# Mutating an antibody Fv against a Paniceae RNase H domain protein

The starting design was an antibody Fv modelled against an RNase H type-1 domain-containing protein from Paniceae, or possibly one domain of it.

Target: MELRGVRQQHNGFDAKGKNPACDSLVTGKHKAKEQEHSRWEPPKEGCMKINVDGAFDISSGEGGIGVTVRDATGTVQLTAWRYVRSGRDAEEVEAMACKEGLLLTAQWCQQNAILETDCSSMVCMLAKREDLRSHLKFIIDACQEAGDRLQEWKVVHTRRESNGVAHELAQLAKRTKHSAVWFFAAQMCVEQLIARECTLISD

Starting Fv: VH: QVQLQHSGGGLEQPGGSLRISCAASGFTPNVLLNSWVRQAPGKGLQWVSTIGEWPDMIHYADSVRGRFTVSRDTSKNMVYLQMNSLRVEDTALYYCVKFGLRDHFWGQGTLVTVSS VL: DIQMTQSPATLSVSPGETVTLSCRASQSVSRAVAWYRHKAGQAPMILVSGASNRASGAPARFSGSGYGTEFTLTITSLQSEDFAVYYCLQLFSYPYTFGQGTKVEVK

Co-folded model of the target and the binder:
């Protein structure tokens, strides 16, 4: 399937909830326009959607993590951003973002969850559970441990354009060198984007 | 079943120190927001401190900042409150509390009395 | 600091009545409000989180509503165990703050 916003890596990954965007558009067409695929879509009832992103500055080695968790109505359950003082590379910060998203969701929500990342290598590594020789192995293992605290979870790829809230939070963390978790609320820098994503869904 | 078991507490003089603790069972280790809330005799509930998974999720009420230190031991599912430079107004029943999205869990409390 | 003001301070009612308790925040706390019932000699019991989400162990007669600065807890058909003190709590920003409490007592 070549919907740019929803791509599965092969390795045992099941996208039963695949990209809800395709289902919510309710067309029998398997090649929707890219603008339509680039929009964030809510999860199904009873499920939380975890959007994560990592930002990394190669010149300083600093980074940021952004997390948002929204329910089936698009309502924010939490947002978080974390400054990363020293990261090895961008992929490591992406892995850390996945770990933080799963931990916070398990800590706060304890429900079925879909983890969305725009990093396709993370989807592959998390789906395999056994790719041992990566320098990310310990972070990937920590993600699995955190996910085990949830009822059910899966990881899916999303387009960068559909991951804008997490992206902005990651940049906020890197820029400000500050970290926070907000429950039932979002930082002002992402409020308009969240509202736009919610409005486009409800209609 | 979820249980929060308090220990510590007791009588101390002004300027003294005490450490109180809370052990959890039936939880995934230290997942929820770990907090302390107190109730002075005849008064309402007052939040004291919170410690979460991240270093920047350690916060204190103004009345205890600089005197109390919250900490945790993830391997033992323990949360601690070190109370230094105690004052008479710190006399209260201290609850450990775990906050989550839908459910919040409270221990039965441990009494701390500060008097001459 | 965000102040949470509960009203009324005391409510005298009979069993079986329906009551509404109020909690006002000094500035917006979005939906980050919890309600507790606190009976003497017991730990507080969570009733509602996130302004309107009834807790797993809370009886169905409890419901919450509100957003921003105005919040209510409604108790339909009061039972004997509902004569207690009720607290609202904001979990929006540090320091987390409780209201001063509403005492619900038998008339």
């Amino acid at each position: 399937m070549e919907l740019r916003g929803v791509r599965q890596q092969h390795n045992g990954f099941d996208a039963k909830g695949k990209n809800p965007a395709c289902d919510s558009l309710v067309t029998g067409k398997h090649k929707a326009k890219e603008q339509e695929h680039s929009r964030w879509e809510p999860p199904k009832e009873g499920c939380m959607k975890i959007n994560v992103d990592g930002a990394f500055d190669i010149s300083s080695g600093e980074g940021g993590i952004g997390v948002t968790v929204r329910d089936a109505t698009g309502t924010v359950q939490l947002t978080a951003w974390r400054y990363v003082r020293s990261g090895r590379d961008a992929e490591e910060v992406e892995a850390m973002a996945c770990k933080e998203g799963l931990l916070l969701t398990a800590q706060w929500c304890q429900q079925n969850a879909i983890l969305e990342t725009d990093c396709s290598s993370m989807v592959c590594m998390l789906a395999k559970r056994e790719d041992l020789r990566s320098h990310l192995k310990f972070i990937i293992d920590a993600c699995q441990e955190a996910g085990d605290r949830l009822q059910e979870w899966k990881v899916v790829h999303t387009r960068r354009e559909s991951n804008g809230v997490a992206h902005e939070l990651a940049q906020l963390a890197k820029r400000t060198k500050h970290s926070a978790v907000w429950f039932f609320a979002a930082q002002m820098c992402v409020e308009q984007l969240i509202a736009r994503e919610c409005t486009l869904i409800s209609d | 079943q979820v249980q929060l078991q308090h220990s510590g507490g007791g009588l101390e003089q002004p300027g003294g120190s005490l450490r109180i603790s809370c052990a959890a069972s039936g939880f995934t280790p230290n997942v929820l927001l770990n907090s302390w809330v107190r109730q002075a005799p005849g008064k309402g509930l007052q939040w004291v401190s919170t410690i979460g998974e991240w270093p920047d999720m350690i916060h204190y009420a103004d009345s205890v900042r600089g005197r109390f230190t919250v900490s945790r031991d993830t391997s033992k599912n323990m949360v601690y409150l070190q109370m230094n430079s105690l004052r008479v107004e710190d006399t209260a029943l201290y609850y450990c509390v775990k906050f989550g999205l839908r459910d919040h869990f409270w221990g039965q409390g441990t009494l701390v009395t500060v008097s001459s | 600091d965000i102040q949470m003001t509960q009203s009324p301070a005391t409510l005298s009612v009979s069993p079986g009545e329906t009551v509404t308790l109020s909690c006002r925040a000094s500035q917006s706390v979005s939906r980050a409000v919890a309600w507790y019932r606190h009976k003497a000699g017991q730990a507080p019991m969570i009733l509602v989180s996130g302004a309107s989400n009834r807790a797993s162990g809370a009886p169905a007669r409890f419901s919450g509503s509100g957003y921003g600065t105005e919040f209510t807890l409604t108790i339909t058909s009061l039972q004997s165990e509902d004569f207690a003190v009720y607290y609202c709590l904001q979990l929006f920003s540090y320091p987390y703050t409780f209201g001063q409490g509403t005492k619900v007592e038998v008339k």

Numbering is sequential along each chain. H: and L: mark the heavy and light chains, and unprefixed residues are the target's. All structures and binding changes were computed, and none was checked by experiment.

CDR-H2 lay against Arg82, Glu100, Leu104 and Val181, while CDR-H3 met Trp108, Cys109 and Phe184. CDR-H1 reached Phe183, and the light chain covered Phe184 and Ala185.

## 1. Candidate H:L32Q

H:Leu32, in CDR-H1, grazed Gln107. With glutamine there, predicted binding was essentially unchanged, and the starting design remained the running best. The pose shifted and H:Gln32 brushed Arg149, apparently trading one marginal contact for another.

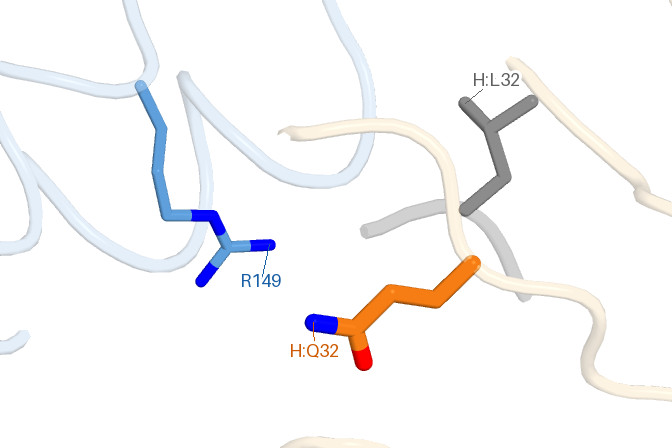
H:L32Q near Arg149, with the earlier binder overlaid on the new pose, the old side chain gray, the new one orange and the target blue. Throughout, dashed lines are the polar contacts of just the one model drawn; the discussion ignores those that don't recur across predictions.

## 2. Candidate L:A32F

L:Ala32, in CDR-L1, lightly touched Phe183 and Phe184. Phenylalanine was predicted to impair binding severely. No reliable pose emerged, perhaps because a ring could not fit so near the target's own aromatics.

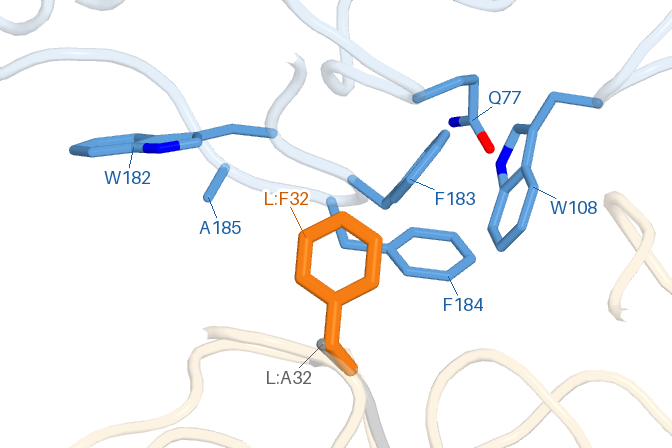
L:A32F overlaid on the earlier pose, near Trp108, Phe183 and Phe184.

## 3. Candidate H:T28D, H:W54Y

H:Thr28 had no stable contact, whereas H:Trp54 packed against Arg82, Glu100, Leu104 and Val181 and hydrogen-bonded to Glu100. The pair scored far below the running best and could not be placed confidently. Losing the broad indole was a plausible cause, although the added charge could not be excluded.

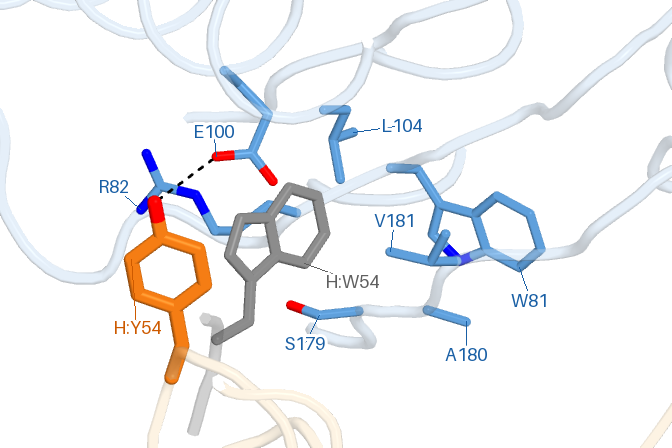
H:W54Y with Arg82, Glu100, Leu104 and Val181.

## 4. Candidate H:P29H, H:L32F

In CDR-H1, H:Pro29 skimmed Arg149 and H:Leu32 skimmed Gln107. The modelled interface deteriorated sharply, leaving the pose uncertain. Removing proline's constraint or adding bulky rings might have distorted the loop.

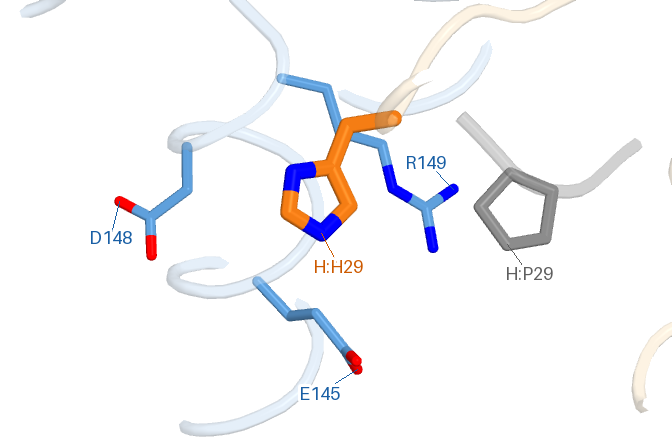
H:P29H overlaid on the earlier pose, near Glu145, Asp148 and Arg149.

## 5. Candidate L:R31G

L:Arg31 rested against Phe184. The glycine variant was expected to be a much weaker binder and had no dependable pose. Arginine's long side chain can cover an aromatic face, and glycine probably gave up that packing while loosening CDR-L1.

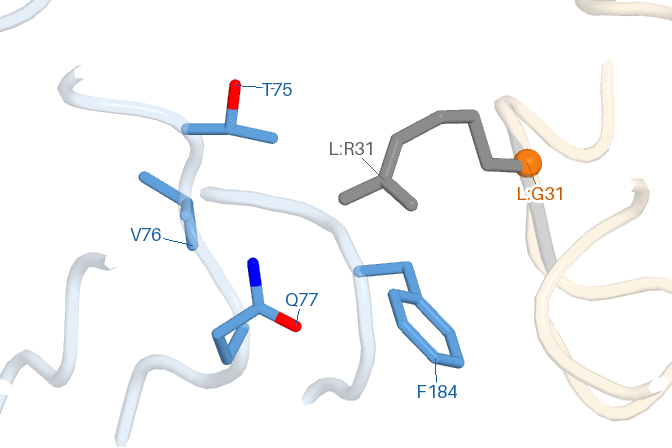
L:R31G overlaid on the earlier pose, near Thr75, Val76 and Phe184.

## 6. Candidate H:W54I, H:G100Y

H:Trp54 occupied the patch around Glu100 and Leu104, while H:Gly100 in CDR-H3 just reached Trp108. Together the mutations were predicted to impair binding greatly, and no convincing complex formed. Isoleucine lacks the indole's flat face and hydrogen-bond donor, and tyrosine might have crowded CDR-H3. This candidate could not separate the two effects.

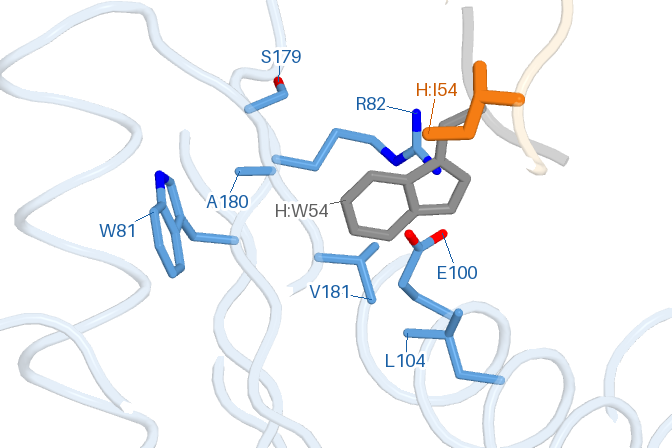
H:W54I with Arg82, Glu100, Leu104 and Val181.

## 7. Candidate H:F99Y, L:F92Y

H:Phe99 in CDR-H3 grazed Trp108, and L:Phe92 in CDR-L3 packed against Ala185. The modelled interface improved, and both tyrosines were carried into the new running best. The pose shifted, but each ring kept its predecessor's contact. These contacts did not explain the gain, and neither mutation could be credited alone.

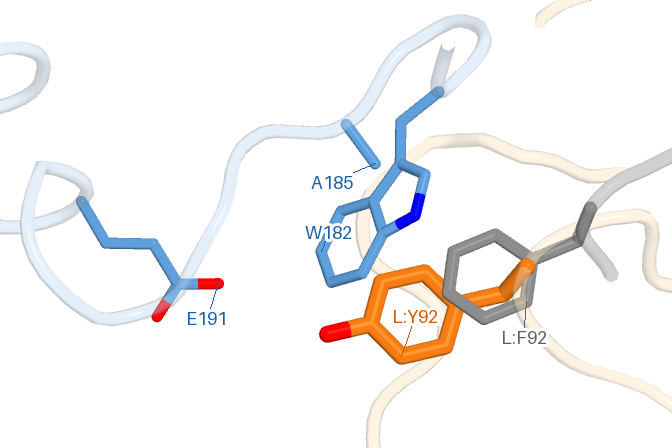
L:F92Y with Trp182, Ala185 and Glu191.

## 8. Candidate H:G100Y

H:Gly100, at the edge of Trp108, was now mutated by itself. The candidate scored far below the running best, without a trustworthy pose. This position probably needed glycine's small size or backbone freedom. The mutation might therefore have accounted for candidate 6 without any contribution from H:W54I.

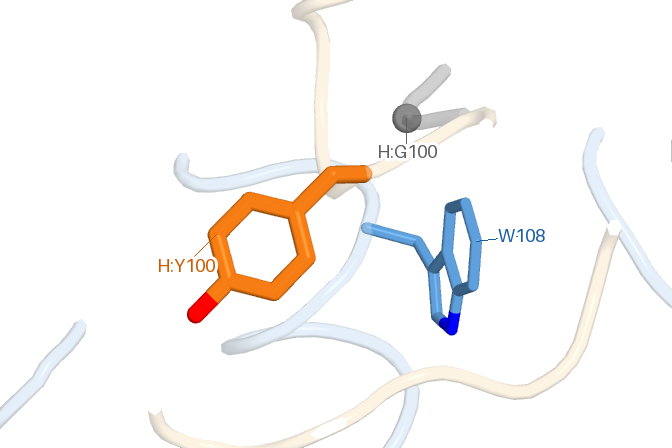
H:G100Y beside Trp108.

## 9. Candidate H:H59T

H:His59, in CDR-H2, made no persistent contact with the target. Threonine was predicted to impair binding markedly. It made no steady contact either, but the pose moved and H:Leu101 lost its packing against Gln77. The effect seemed indirect, possibly reflecting a role for histidine in supporting the binding loops.

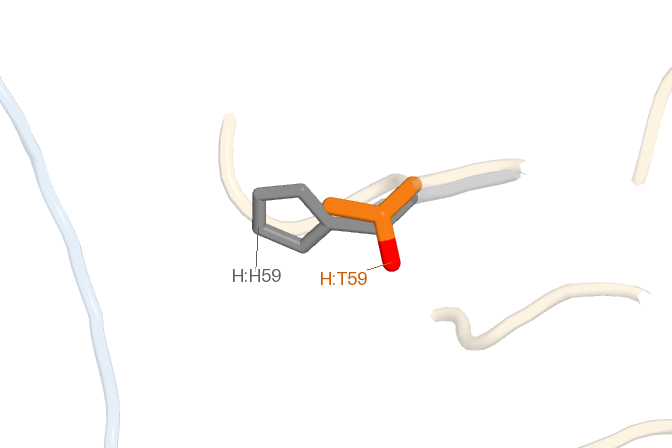
H:H59T, with the earlier binder overlaid on the new pose and no target residue close enough to draw.

## 10. Candidate L:Y92W

L:Tyr92 lay against Ala185. With tryptophan, the modelled interface deteriorated badly and the Fv could not be positioned with confidence. Phenylalanine and tyrosine had both fitted, suggesting room for a single ring but not a fused one.

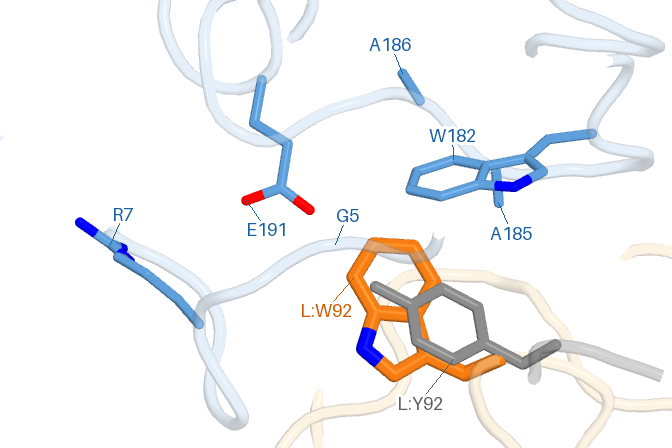
L:Y92W with Trp182, Ala185 and Glu191.

## 11. Candidate H:M57Q

H:Met57, in CDR-H2, packed against Val181. The glutamine variant was expected to be a far weaker binder. In the shifted pose, H:Gln57 only brushed Val181. Although similar in length to methionine, its polar amide was presumably a poor partner for valine's methyl groups.

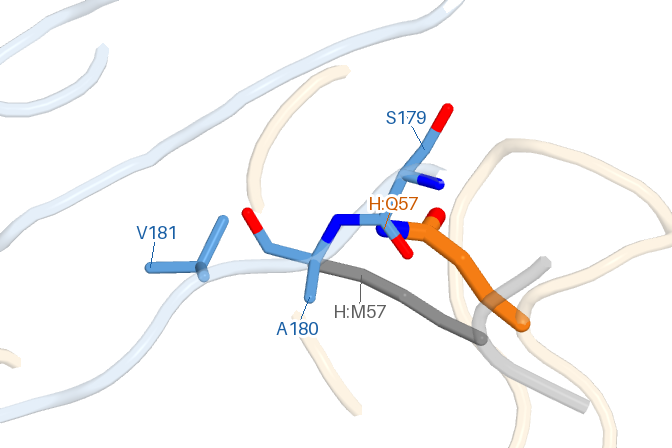
H:M57Q near Ser179, Ala180 and Val181, with the earlier binder overlaid on the new pose.

## 12. Candidate H:L32N, H:L33V

In the running best, H:Leu32 had settled against Leu104, Gln107, Trp108 and Phe183, and H:Leu33 also met Phe183. The double mutant scored far lower and yielded no credible pose. Shortening both side chains probably stripped packing from this largely hydrophobic patch. Polar glutamine had been tolerated at H:32, but in a design where the leucine was barely engaged.

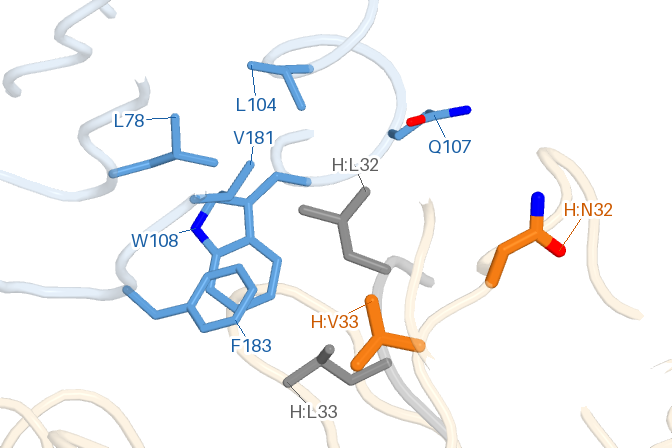
H:L32N and H:L33V overlaid on the earlier pose, near Leu104, Gln107, Trp108 and Phe183.

## 13. Candidate H:L101M

H:Leu101, in CDR-H3, packed against Gln77, Trp108, Cys109 and Phe184. Methionine was predicted to improve binding and joined the two tyrosines in the running best. It kept those partners, reached Met48 and made a backbone-to-backbone hydrogen bond with Trp108, as leucine had in the starting design. The pose shifted, and H:Glu53 gained a hydrogen bond to Gln107. The longer, unbranched side chain probably fitted further into this hydrophobic site.

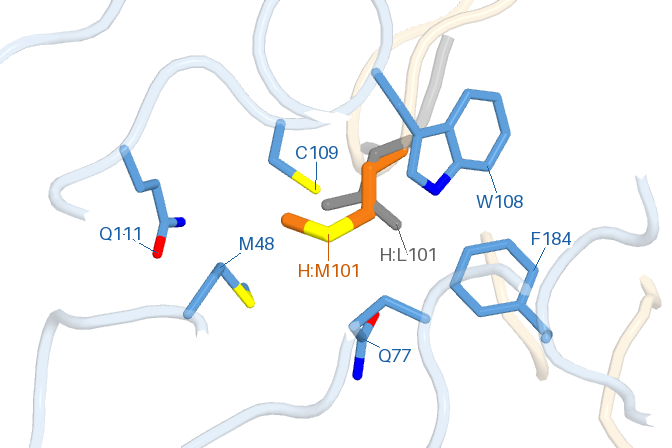
H:L101M with Met48, Gln77, Trp108, Cys109 and Phe184.

## 14. Candidate H:V31Y, H:G100Q

H:Val31 lightly touched Gln107, and H:Gly100 lightly touched Trp108. The modelled interface deteriorated steeply, with no well-defined pose. The result was consistent with a need for glycine at H:100, though the bulkier H:Tyr31 might also have contributed.

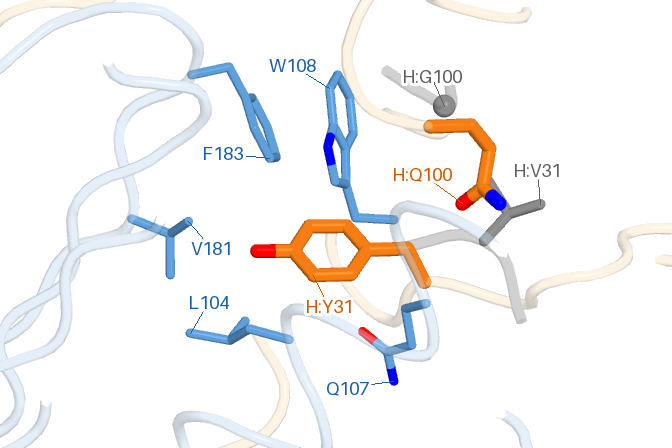
H:V31Y and H:G100Q near Gln107, Trp108 and Phe183.

## Final design and the target's preferences

Candidate 13, carrying H:F99Y, H:L101M and L:F92Y, was the best overall. It was expected to be a much stronger binder than the starting design, and its interface was modelled with confidence.

Final Fv: VH: QVQLQHSGGGLEQPGGSLRISCAASGFTPNVLLNSWVRQAPGKGLQWVSTIGEWPDMIHYADSVRGRFTVSRDTSKNMVYLQMNSLRVEDTALYYCVKYGMRDHFWGQGTLVTVSS VL: DIQMTQSPATLSVSPGETVTLSCRASQSVSRAVAWYRHKAGQAPMILVSGASNRASGAPARFSGSGYGTEFTLTITSLQSEDFAVYYCLQLYSYPYTFGQGTKVEVK

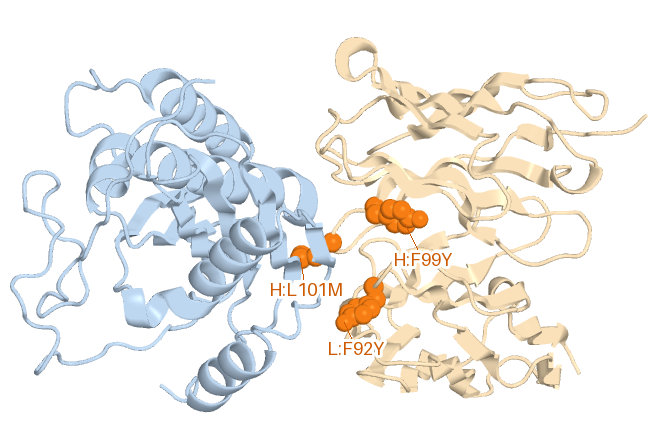
The final complex, with the target pale blue, the binder pale orange and the side chains that differ from the start as orange spheres.

The predictions favored hydrophobic packing supported by hydrogen bonds. H:101 preferred a long, flexible nonpolar side chain between Met48, Trp108 and Phe184. H:Trp54 spread over Ala80 to Arg82, Leu104 and Ser179 to Val181 while hydrogen-bonding to Glu100, although it was never mutated alone. Val181 suited methionine at H:57, Phe183 was covered by leucines at H:32 and H:33, and Gln107 had a polar partner in H:Glu53.

On the light chain, the models favored a long side chain at L:31, where arginine packed against Thr75 and Phe184 and hydrogen-bonded to the Val76 backbone. L:Ser30 bonded to the Phe184 backbone. A single aromatic ring suited L:92 beside Trp182 and Ala185, with tyrosine favored in combination with H:Tyr99.

The predictions argued against added bulk at H:Gly100, L:Ala32 and L:Tyr92, a polar amide at H:57, and removal of the L:Arg31 side chain. They also favored keeping H:His59, despite its lack of steady contact with the target.